Recognition of an McjB domain protein by a nanobody

A protein surface that mixes charged loops with small nonpolar patches poses two chemical problems at once. A binder must replace the water it strips from arginines and aspartates with suitable polar partners, and it must fit closely against the hydrocarbon beside them. The site considered here was such a surface, on a microcin J25-processing protein McjB C-terminal domain-containing protein from Alphaproteobacteria, and the binder was a nanobody. All structures were computed, and every verdict on binding came from a predicted rating of the interface, with nothing measured.

The target sequence, possibly a single domain of the protein, was: MVPPDPDRDALAWREIDGQLIFLDLAADRYFRLGRDQNHTFLDMVARSGRERWRQPPDFPRPLNWAPPTRTSQAIEFGAFSLSEIAHSLWTQRRVERRIATSGFHSVLSETRQLLARRDRPRSDSAIADRIVRSFEHARILRTAANRCLPRSIALAVRLAARGAPVNVVIAVKLAPFAAHCWAQADDVVLNDSVEEVQRYTPLLVL

The starting nanobody was: DVQLQASGGGSVQAGGSLRLSCVASQNIRNYFTLGWYRQVPGSQRERVALINSGGTYYAGSVEGRFTISRDNAKNSIYLQMNNLKPEDSAVYYCRASNYFVYWGQGTQVTVSS

Co-folded model of the target and the binder:
């Protein structure tokens, strides 16, 4: 028996301080196991790890992803662009509709595949700056329905279309429990502060 | 499209030192993050050290032994490697990023017991 994984079983999980936290990708729902089940699951993971080959990551992530160290400066410097804001709002709306119609797991799988592609022409970094900035400006316009995951996916998708290698990170904290999501290029958080995201433990990276 | 030229690799006995250099074809101030990565055959490249506007960051396995630095006037980044161990043997790559990632060609470091 092998531990579950996001693609095969629609389940992401990570151990945090001895407690397993699960994300049910089909239901878009977080849960924990009871004490005995938690222990049994940890024993299963330990036995599966004896099939060592390389050092696998401690949670599902692209091989070269690493924790972020700083916040994007694109938000601090730059002009307002109505066309970029409109495109960002449209992209975010499309992601929200795709989640509602095709389901959370399907959208995450499509996003992971899209972000893994490395064959797109690279754009000017100034264009990437405007895209990042437009999402912050768009966030202000949509505060009532502005969920972090659709926004982070939309930002990552727009940047990937410009040839930028970006990741979407889904993370949790336990005291009190909360979930969060951000977009990241290399070591830079694009749509949040590094101080805020460092309060969370990553659980799944696309 | 920056070109990165790494140099300074070689063979050294355990406990020895090497200094890697990487010269960029463009102004390194234009990049968010500069760094050094290494790769052992059959493995993925792993982050060794990086430098950005917020400071420096090191992998736990090299902290206290390696130092990354930059010289903006020479468009260069450096990795000073002290107290080298056989497990540090790898091909070392310099890297720059600004949403987009640019890699140098590798330089081989071999540490013998």
């Amino acid at each position: 028996m092998v531990p579950p994984d996001p693609d095969r079983d629609a389940l992401a999980w990570r151990e945090i301080d001895g407690q397993l936290i699960f994300l049910d990708l089909a239901a878009d729902r977080y849960f924990r196991l009871g004490r005995d089940q938690n222990h049994t699951f940890l024993d299963m993971v330990a036995r599966s790890g004896r099939e060592r080959w390389r050092q696998p990551p401690d949670f599902p992530r692209p091989l070269n992803w690493a924790p972020p160290t700083r916040t994007s400066q694109a938000i601090e410097f730059g002009a307002f662009s109505l066309s970029e804001i409109a495109h960002s709002l449209w992209t975010q709306r499309r992601v929200e509709r795709r989640i509602a119609t095709s389901g959370f797991h399907s959208v995450l799988s499509e996003t992971r595949q899209l972000l893994a592609r490395r064959d797109r022409p690279r754009s000017d970094s100034a264009i990437a700056d405007r895209i990042v900035r437009s999402f912050e400006h768009a966030r202000i316009l949509r505060t009532a329905a502005n969920r972090c995951l659709p926004r982070s996916i939309a930002l990552a998708v727009r940047l990937a279309a410009r040839g930028a290698p970006v990741n979407v990170v889904i993370a949790v904290k336990l005291a009190p429990f909360a979930a969060h999501c951000w977009a990241q290029a290399d070591d830079v958080v694009l749509n949040d502060s590094v101080e805020e995201v460092q309060r969370y433990t990553p659980l799944l990276v696309l | 499209d920056v070109q990165l030229q790494a140099s300074g690799g070689g063979s050294v006995q355990a406990g020895g030192s090497l200094r890697l250099s990487c010269v960029a074809s463009q102004n390194i101030r234009n990049y968010f993050t500069l760094g050094w990565y290494r790769q052992v055959p059959g493995s993925q490249r792993e982050r060794v050290a990086l430098i950005n506007s917020g400071g420096t960051y090191y992998a736990g396995s090299v902290e206290g032994r390696f130092t990354i630095s930059r010289d903006n006037a020479k468009n260069s980044i450096y990795l000073q490697m002290n107290n080298l161990k056989p497990e540090d043997s790898a091909v070392y790559y310099c890297r720059a990023s600004n949403y987009f990632v640019y890699w140098g060609q590798g330089t081989q470091v071999t540490v013998s017991s």

Residues are numbered sequentially along each chain, without an antibody numbering scheme. In the starting model, the nanobody's first two binding loops, CDR1 and CDR2, met target residues T69, R70, D187 and V188. In CDR3, R95 formed a salt bridge and S97 a hydrogen bond with target D186, Y99 lay against a target helix, and residues 100 to 102 gathered around target R122. Each candidate was made from the current lead, the best design up to that point, and compared with it.

The first candidate combined Y57E in CDR2 with V101A in CDR3. Y57 had rested against target T69, while V101 had hydrogen-bonded to target R122 through its backbone. The candidate scored about level with the starting design, which remained the lead. E57 only grazed target P67, and A101 kept the backbone bond, which needs no particular side chain. Several neighbouring contacts shifted, but neither original side chain appeared indispensable.

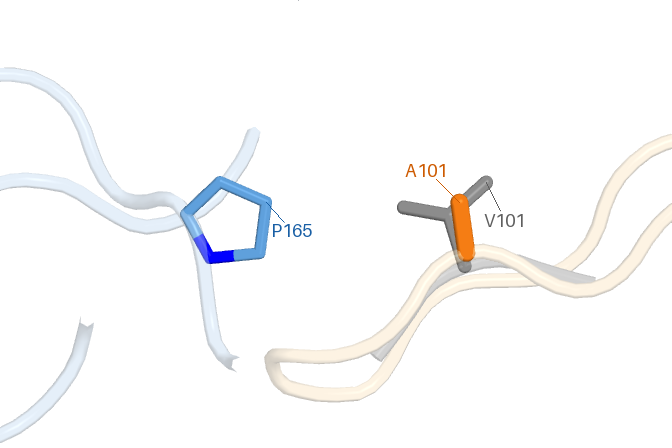
The V101A substitution near target P165, with the old side chain in gray, the new one in orange and target residues in blue. Here and below, any dashes link polar atoms that lie close in one sampled model; the text counts only contacts that most of the models share.

The next candidate paired S53Q in CDR2 with F100D in CDR3. S53 had made only glancing contact with target R70, whereas the F100 ring had nestled among target R122, S123, S125, G163 and A164. This pair scored far below the current lead, and the nanobody could not be placed on the target with confidence. Exchanging a broad nonpolar ring for a small, strongly hydrated carboxylate was a plausible cause, although S53Q could have contributed.

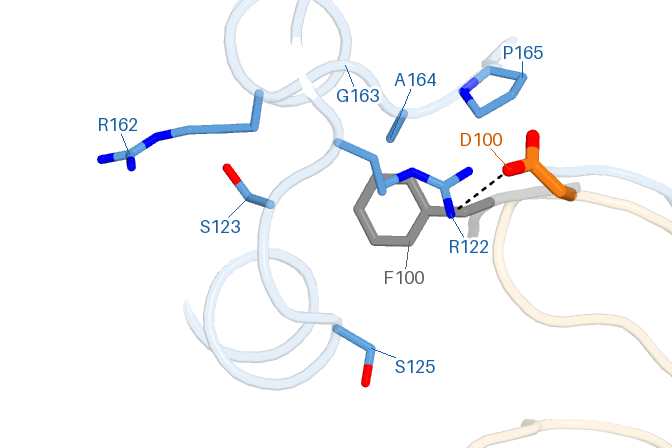
The F100D substitution among target R122, S123, S125, G163 and A164.

N52F and V101N were then tried together. In CDR2, N52 had hydrogen-bonded to target T69 and D187 and leaned on R70, while V101 supplied the backbone bond to target R122. The result scored far below the lead and gave no reliable binding geometry. A phenyl ring may have been too bulky at position 52, but its effect could not be separated from that of the new asparagine.

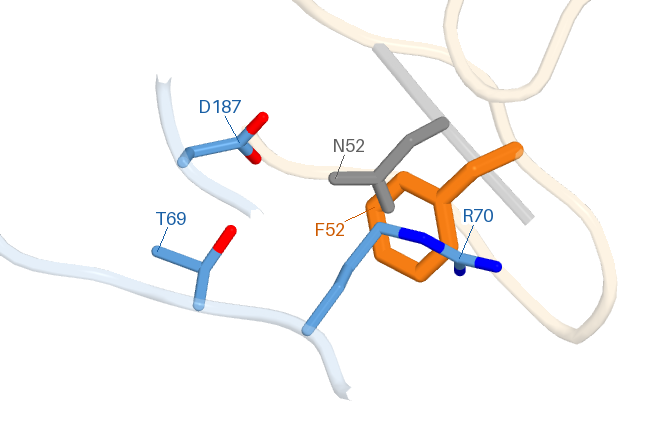
The N52F substitution beside target T69, R70 and D187.

The single substitution T33N altered a CDR1 threonine that had touched and hydrogen-bonded to target D187. It scored above the starting design and became the current lead. N33 formed hydrogen bonds with target R70, D186 and D187. An amide reaches farther than a threonine hydroxyl and carries separate donor and acceptor groups, which probably suited a spot where an arginine adjoined aspartates. Nearby, binder S53 gained a hydrogen bond to target R70, while binder N52 lost its hydrogen bonds and F32 its packing against that arginine.

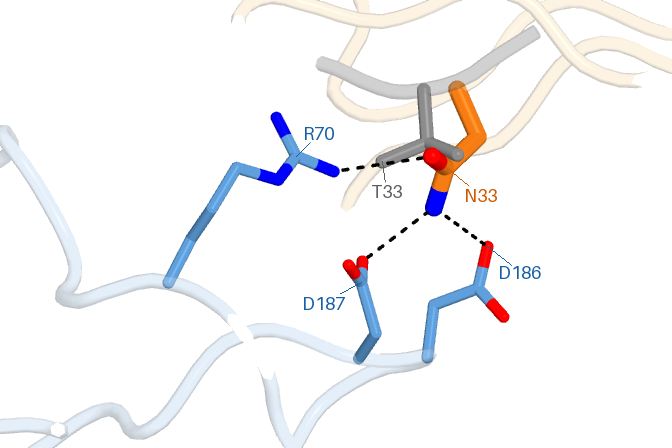
The T33N substitution with target R70, D186 and D187.

On this background came F32W in CDR1 and G54V in CDR2. F32 had lain against target V188 and made a backbone hydrogen bond to target R70, and G54 had no lasting contact. The candidate scored above the current lead, and both substitutions were carried forward. W32 preserved the old contacts and also reached target A185, while V54 settled against target R70. Either the larger indole or the added valine could have improved the packing, and neither was tested alone.

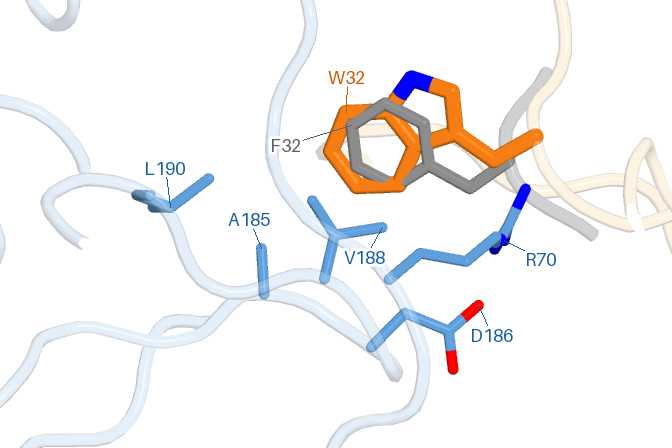
The F32W substitution near target R70, A185, V188 and L190.

Another candidate introduced Y31F in CDR1 and S53E in CDR2. Y31 had no persistent contact with the target, and S53 in this lead only brushed target R70. Scoring above the current lead, the candidate replaced it, so that F31 and E53 joined W32, N33 and V54. F31 still made no steady contact, but E53 formed a salt bridge with target R70. Charge pairing offered a ready explanation, though this comparison could not assign the gain to either substitution.

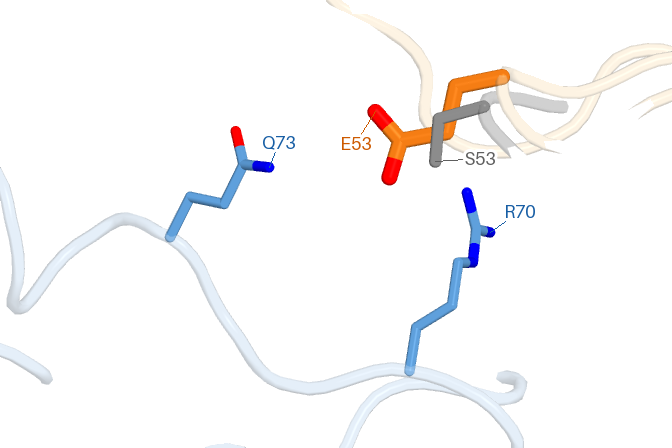
The S53E substitution with target R70 and Q73.

W32L and N33R changed adjacent CDR1 residues. W32 had covered target A185 and V188 while its backbone bonded to R70, and N33 had linked target R70, D186 and D187. The candidate scored far below the lead, with no dependable model of the complex. Leucine offers less surface than tryptophan, and a long, cationic arginine cannot accept a hydrogen bond from target R70 as an amide can. Either change might have disrupted the fit.

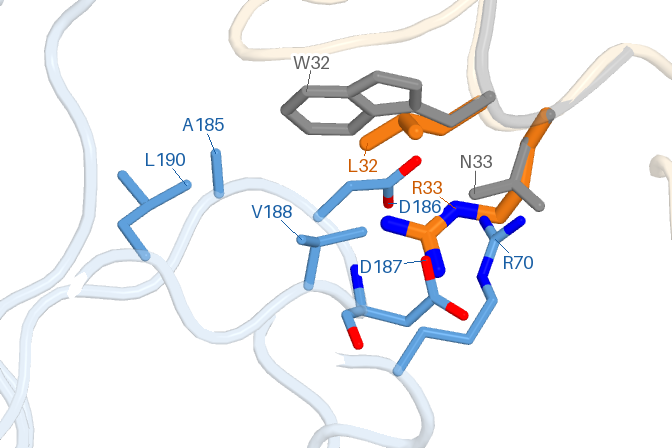
W32L and N33R laid onto the earlier design's pose, near target R70, A185, D186, D187 and V188.

N52W was made alone, at an asparagine that by then simply rested against target R70. It scored below the current lead. The tryptophan scarcely reached that arginine, and the salt bridge from binder E53 disappeared. A large ring apparently fitted poorly here and disturbed its neighbour, a reading consistent with the earlier candidate containing N52F.

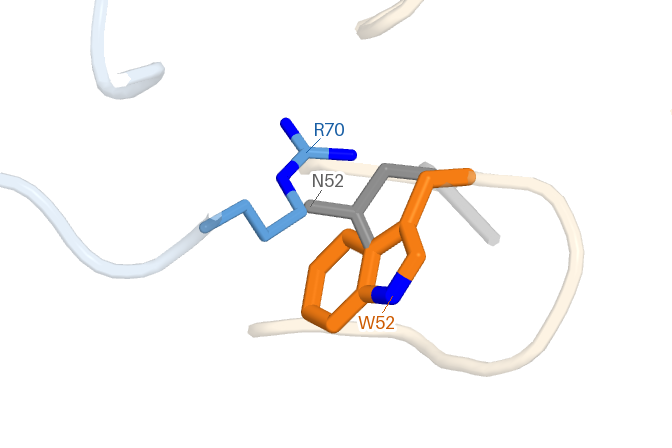
The N52W substitution beside target R70.

N33F was next combined with R95N in CDR3. N33 had hydrogen-bonded to target R70, D186 and D187, and R95 had paired its charge with target D186. Together the substitutions scored far below the lead, leaving the position of the nanobody uncertain. Both removed polar partners of the target's acidic loop, and covering carboxylates without such partners was likely to be costly.

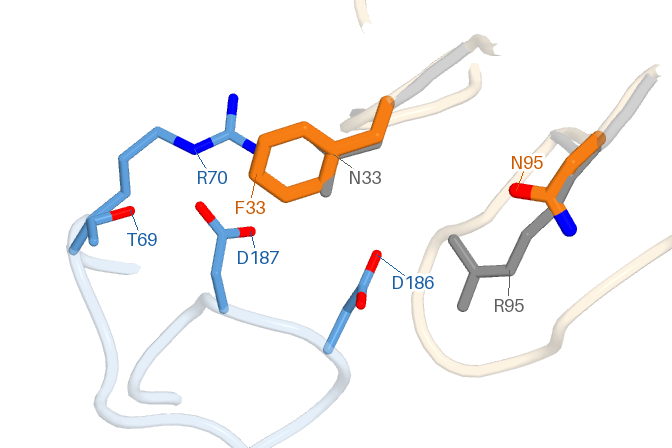
N33F and R95N laid onto the earlier design's pose, with target T69, R70, D186 and D187.

A further candidate carried N33Y and Y99K. N33 held the same polar network, while Y99 in CDR3 had lain across target S125, A128, D129, V132 and L190 and hydrogen-bonded to D129. The candidate scored far below the current lead, and no trustworthy arrangement emerged. Lysine might in principle pair with target D129, but it lacks a flat ring to cover the nonpolar residues alongside. Tyrosine may also have been too large for position 33, as arginine and phenylalanine may have been.

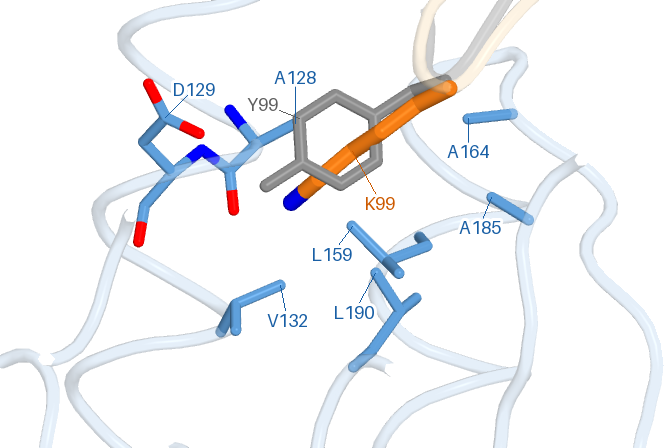
Y99K laid onto the earlier design's pose, near target A128, D129, V132 and L190.

F100L and Y102H both fell in CDR3. F100 had contacted target R122, S123, S125, G163 and A164, and Y102 had leaned on target R122. This combination scored far below the lead. L100 still touched target R122 and A164 and reached P165, but lost S123, S125 and G163. H102 hardly met target R122, and binder V101 lost its backbone bond to that residue, although binder S97 gained packing against target D186. The smaller side chains seemed unable to hold this stretch of the loop in place.

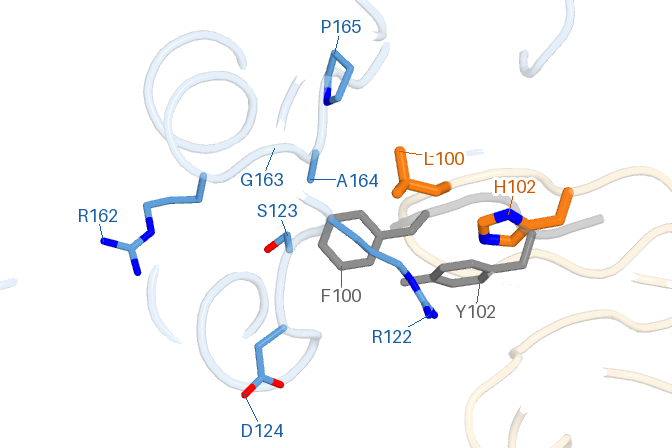
F100L and Y102H among target R122, S123, G163, A164 and P165.

The same two residues, both in contact with target R122, were then changed by F100Y and Y102P. The candidate scored far below the current lead and could not be confidently positioned. The added hydroxyl may have lacked room at position 100, or proline, which removes an aromatic ring and restricts the backbone, may have distorted the loop. The pairing left open whether tyrosine alone would be tolerated.

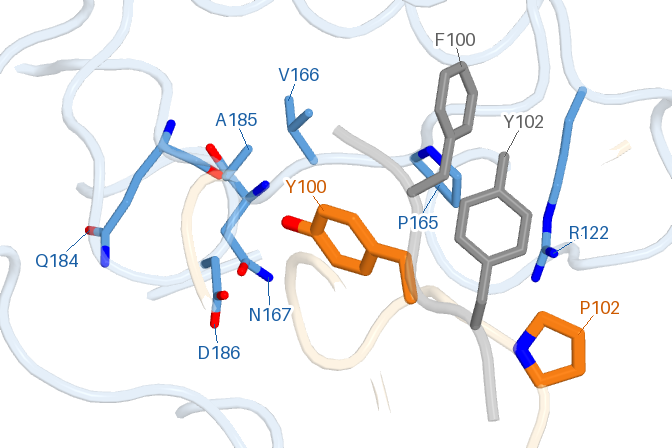
F100Y and Y102P laid onto the earlier design's pose, near target R122, P165, N167 and D186.

F100E and V101D replaced the ring lying between target R122 and A164 and the valine whose backbone bonded to R122. The pair scored far below the lead, without a credible bound structure. Although target arginines lay nearby, any attraction to them probably failed to repay the lost packing and the cost of dehydrating adjacent carboxylates.

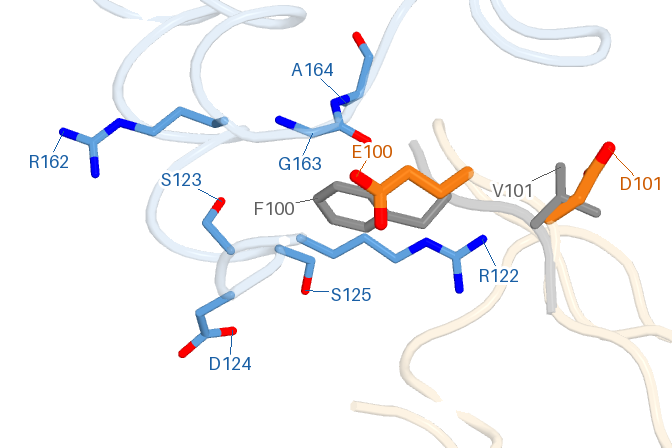
F100E and V101D laid onto the earlier design's pose, with target R122, D124, S125, R162 and A164.

E53S restored the original serine in place of the glutamate that formed a salt bridge with target R70. It scored about the same as the current lead, which kept E53. The serine hydrogen-bonded to target R70, and binder V54 regained close contact with that arginine, perhaps in compensation. The salt bridge therefore appeared dispensable. This suggested that Y31F had a part in the earlier gain, though no contact explained how.

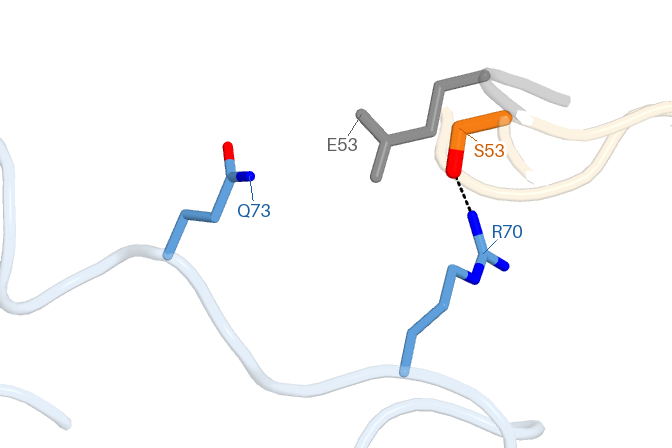
The E53S substitution with target R70 and Q73.

V54D was tried together with F100V. In the current lead V54 only skimmed target R70, while F100 retained its broad contact with target R122, S123, S125, G163 and A164. The candidate scored far below the lead, and its binding geometry was unresolved. A short, branched valine probably could not span the surface that the ring had covered, although a cost from the aspartate could not be excluded.

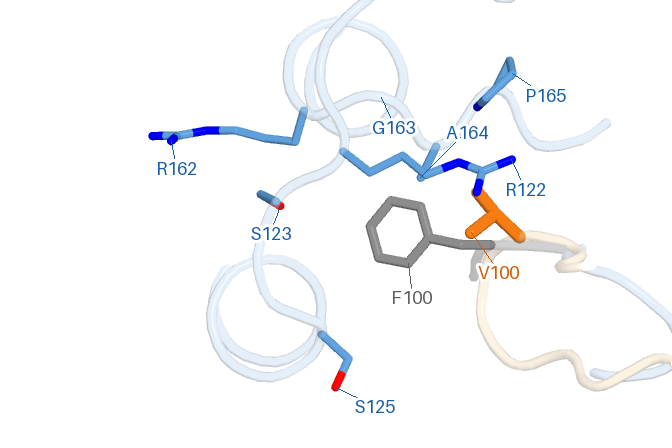
F100V laid onto the earlier design's pose, among target R122, S123, S125, G163 and A164.

The best design overall carried Y31F, F32W, T33N, S53E and G54V. It scored far above the starting nanobody, and its interface was predicted with moderate confidence.

Its sequence was: DVQLQASGGGSVQAGGSLRLSCVASQNIRNFWNLGWYRQVPGSQRERVALINEVGTYYAGSVEGRFTISRDNAKNSIYLQMNNLKPEDSAVYYCRASNYFVYWGQGTQVTVSS

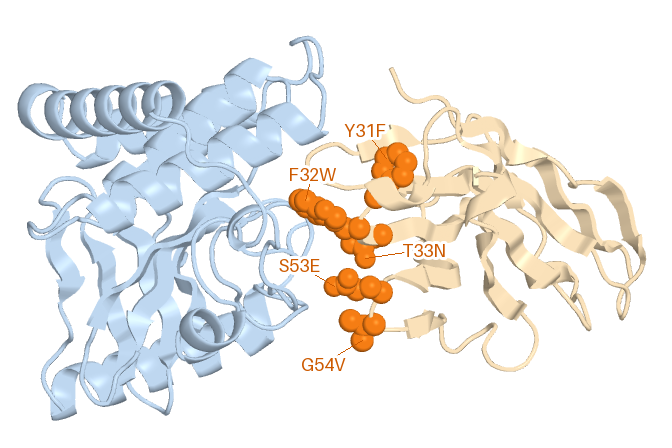
The whole final complex, with the target in pale blue, the binder in pale orange and the side chains that differ from the start as orange spheres.

The predictions favored a binder with a compact polar centre flanked by aromatic rings. The clearest evidence was for asparagine at binder position 33, which linked target R70, D186 and D187 and improved the design on its own. Binder R95 and S97 supplied a positive charge and a hydroxyl to target D186. Around them, the favored design placed W32 over target A185 and V188, Y99 along the helix bearing D129, F100 between the segments containing R122 and G163, and Y102 against R122. Position 101 contributed through its backbone, and position 53 served target R70 about equally with glutamate or serine. F31 and V54 belonged to improving pairs, but their individual value remained uncertain.

The predictions disfavored large rings at position 52, as well as candidates that put bulky residues at 33, removed the charge at 95, or replaced the aromatic residues at 99, 100 or 102. Every candidate lacking F100 scored far below its lead, whether the replacement was acidic, aliphatic or tyrosine. Apart from N52W, however, these unfavorable substitutions all came in pairs, so they argued for preserving the polar centre and its aromatic flanks without fixing the share of each residue in the predicted binding.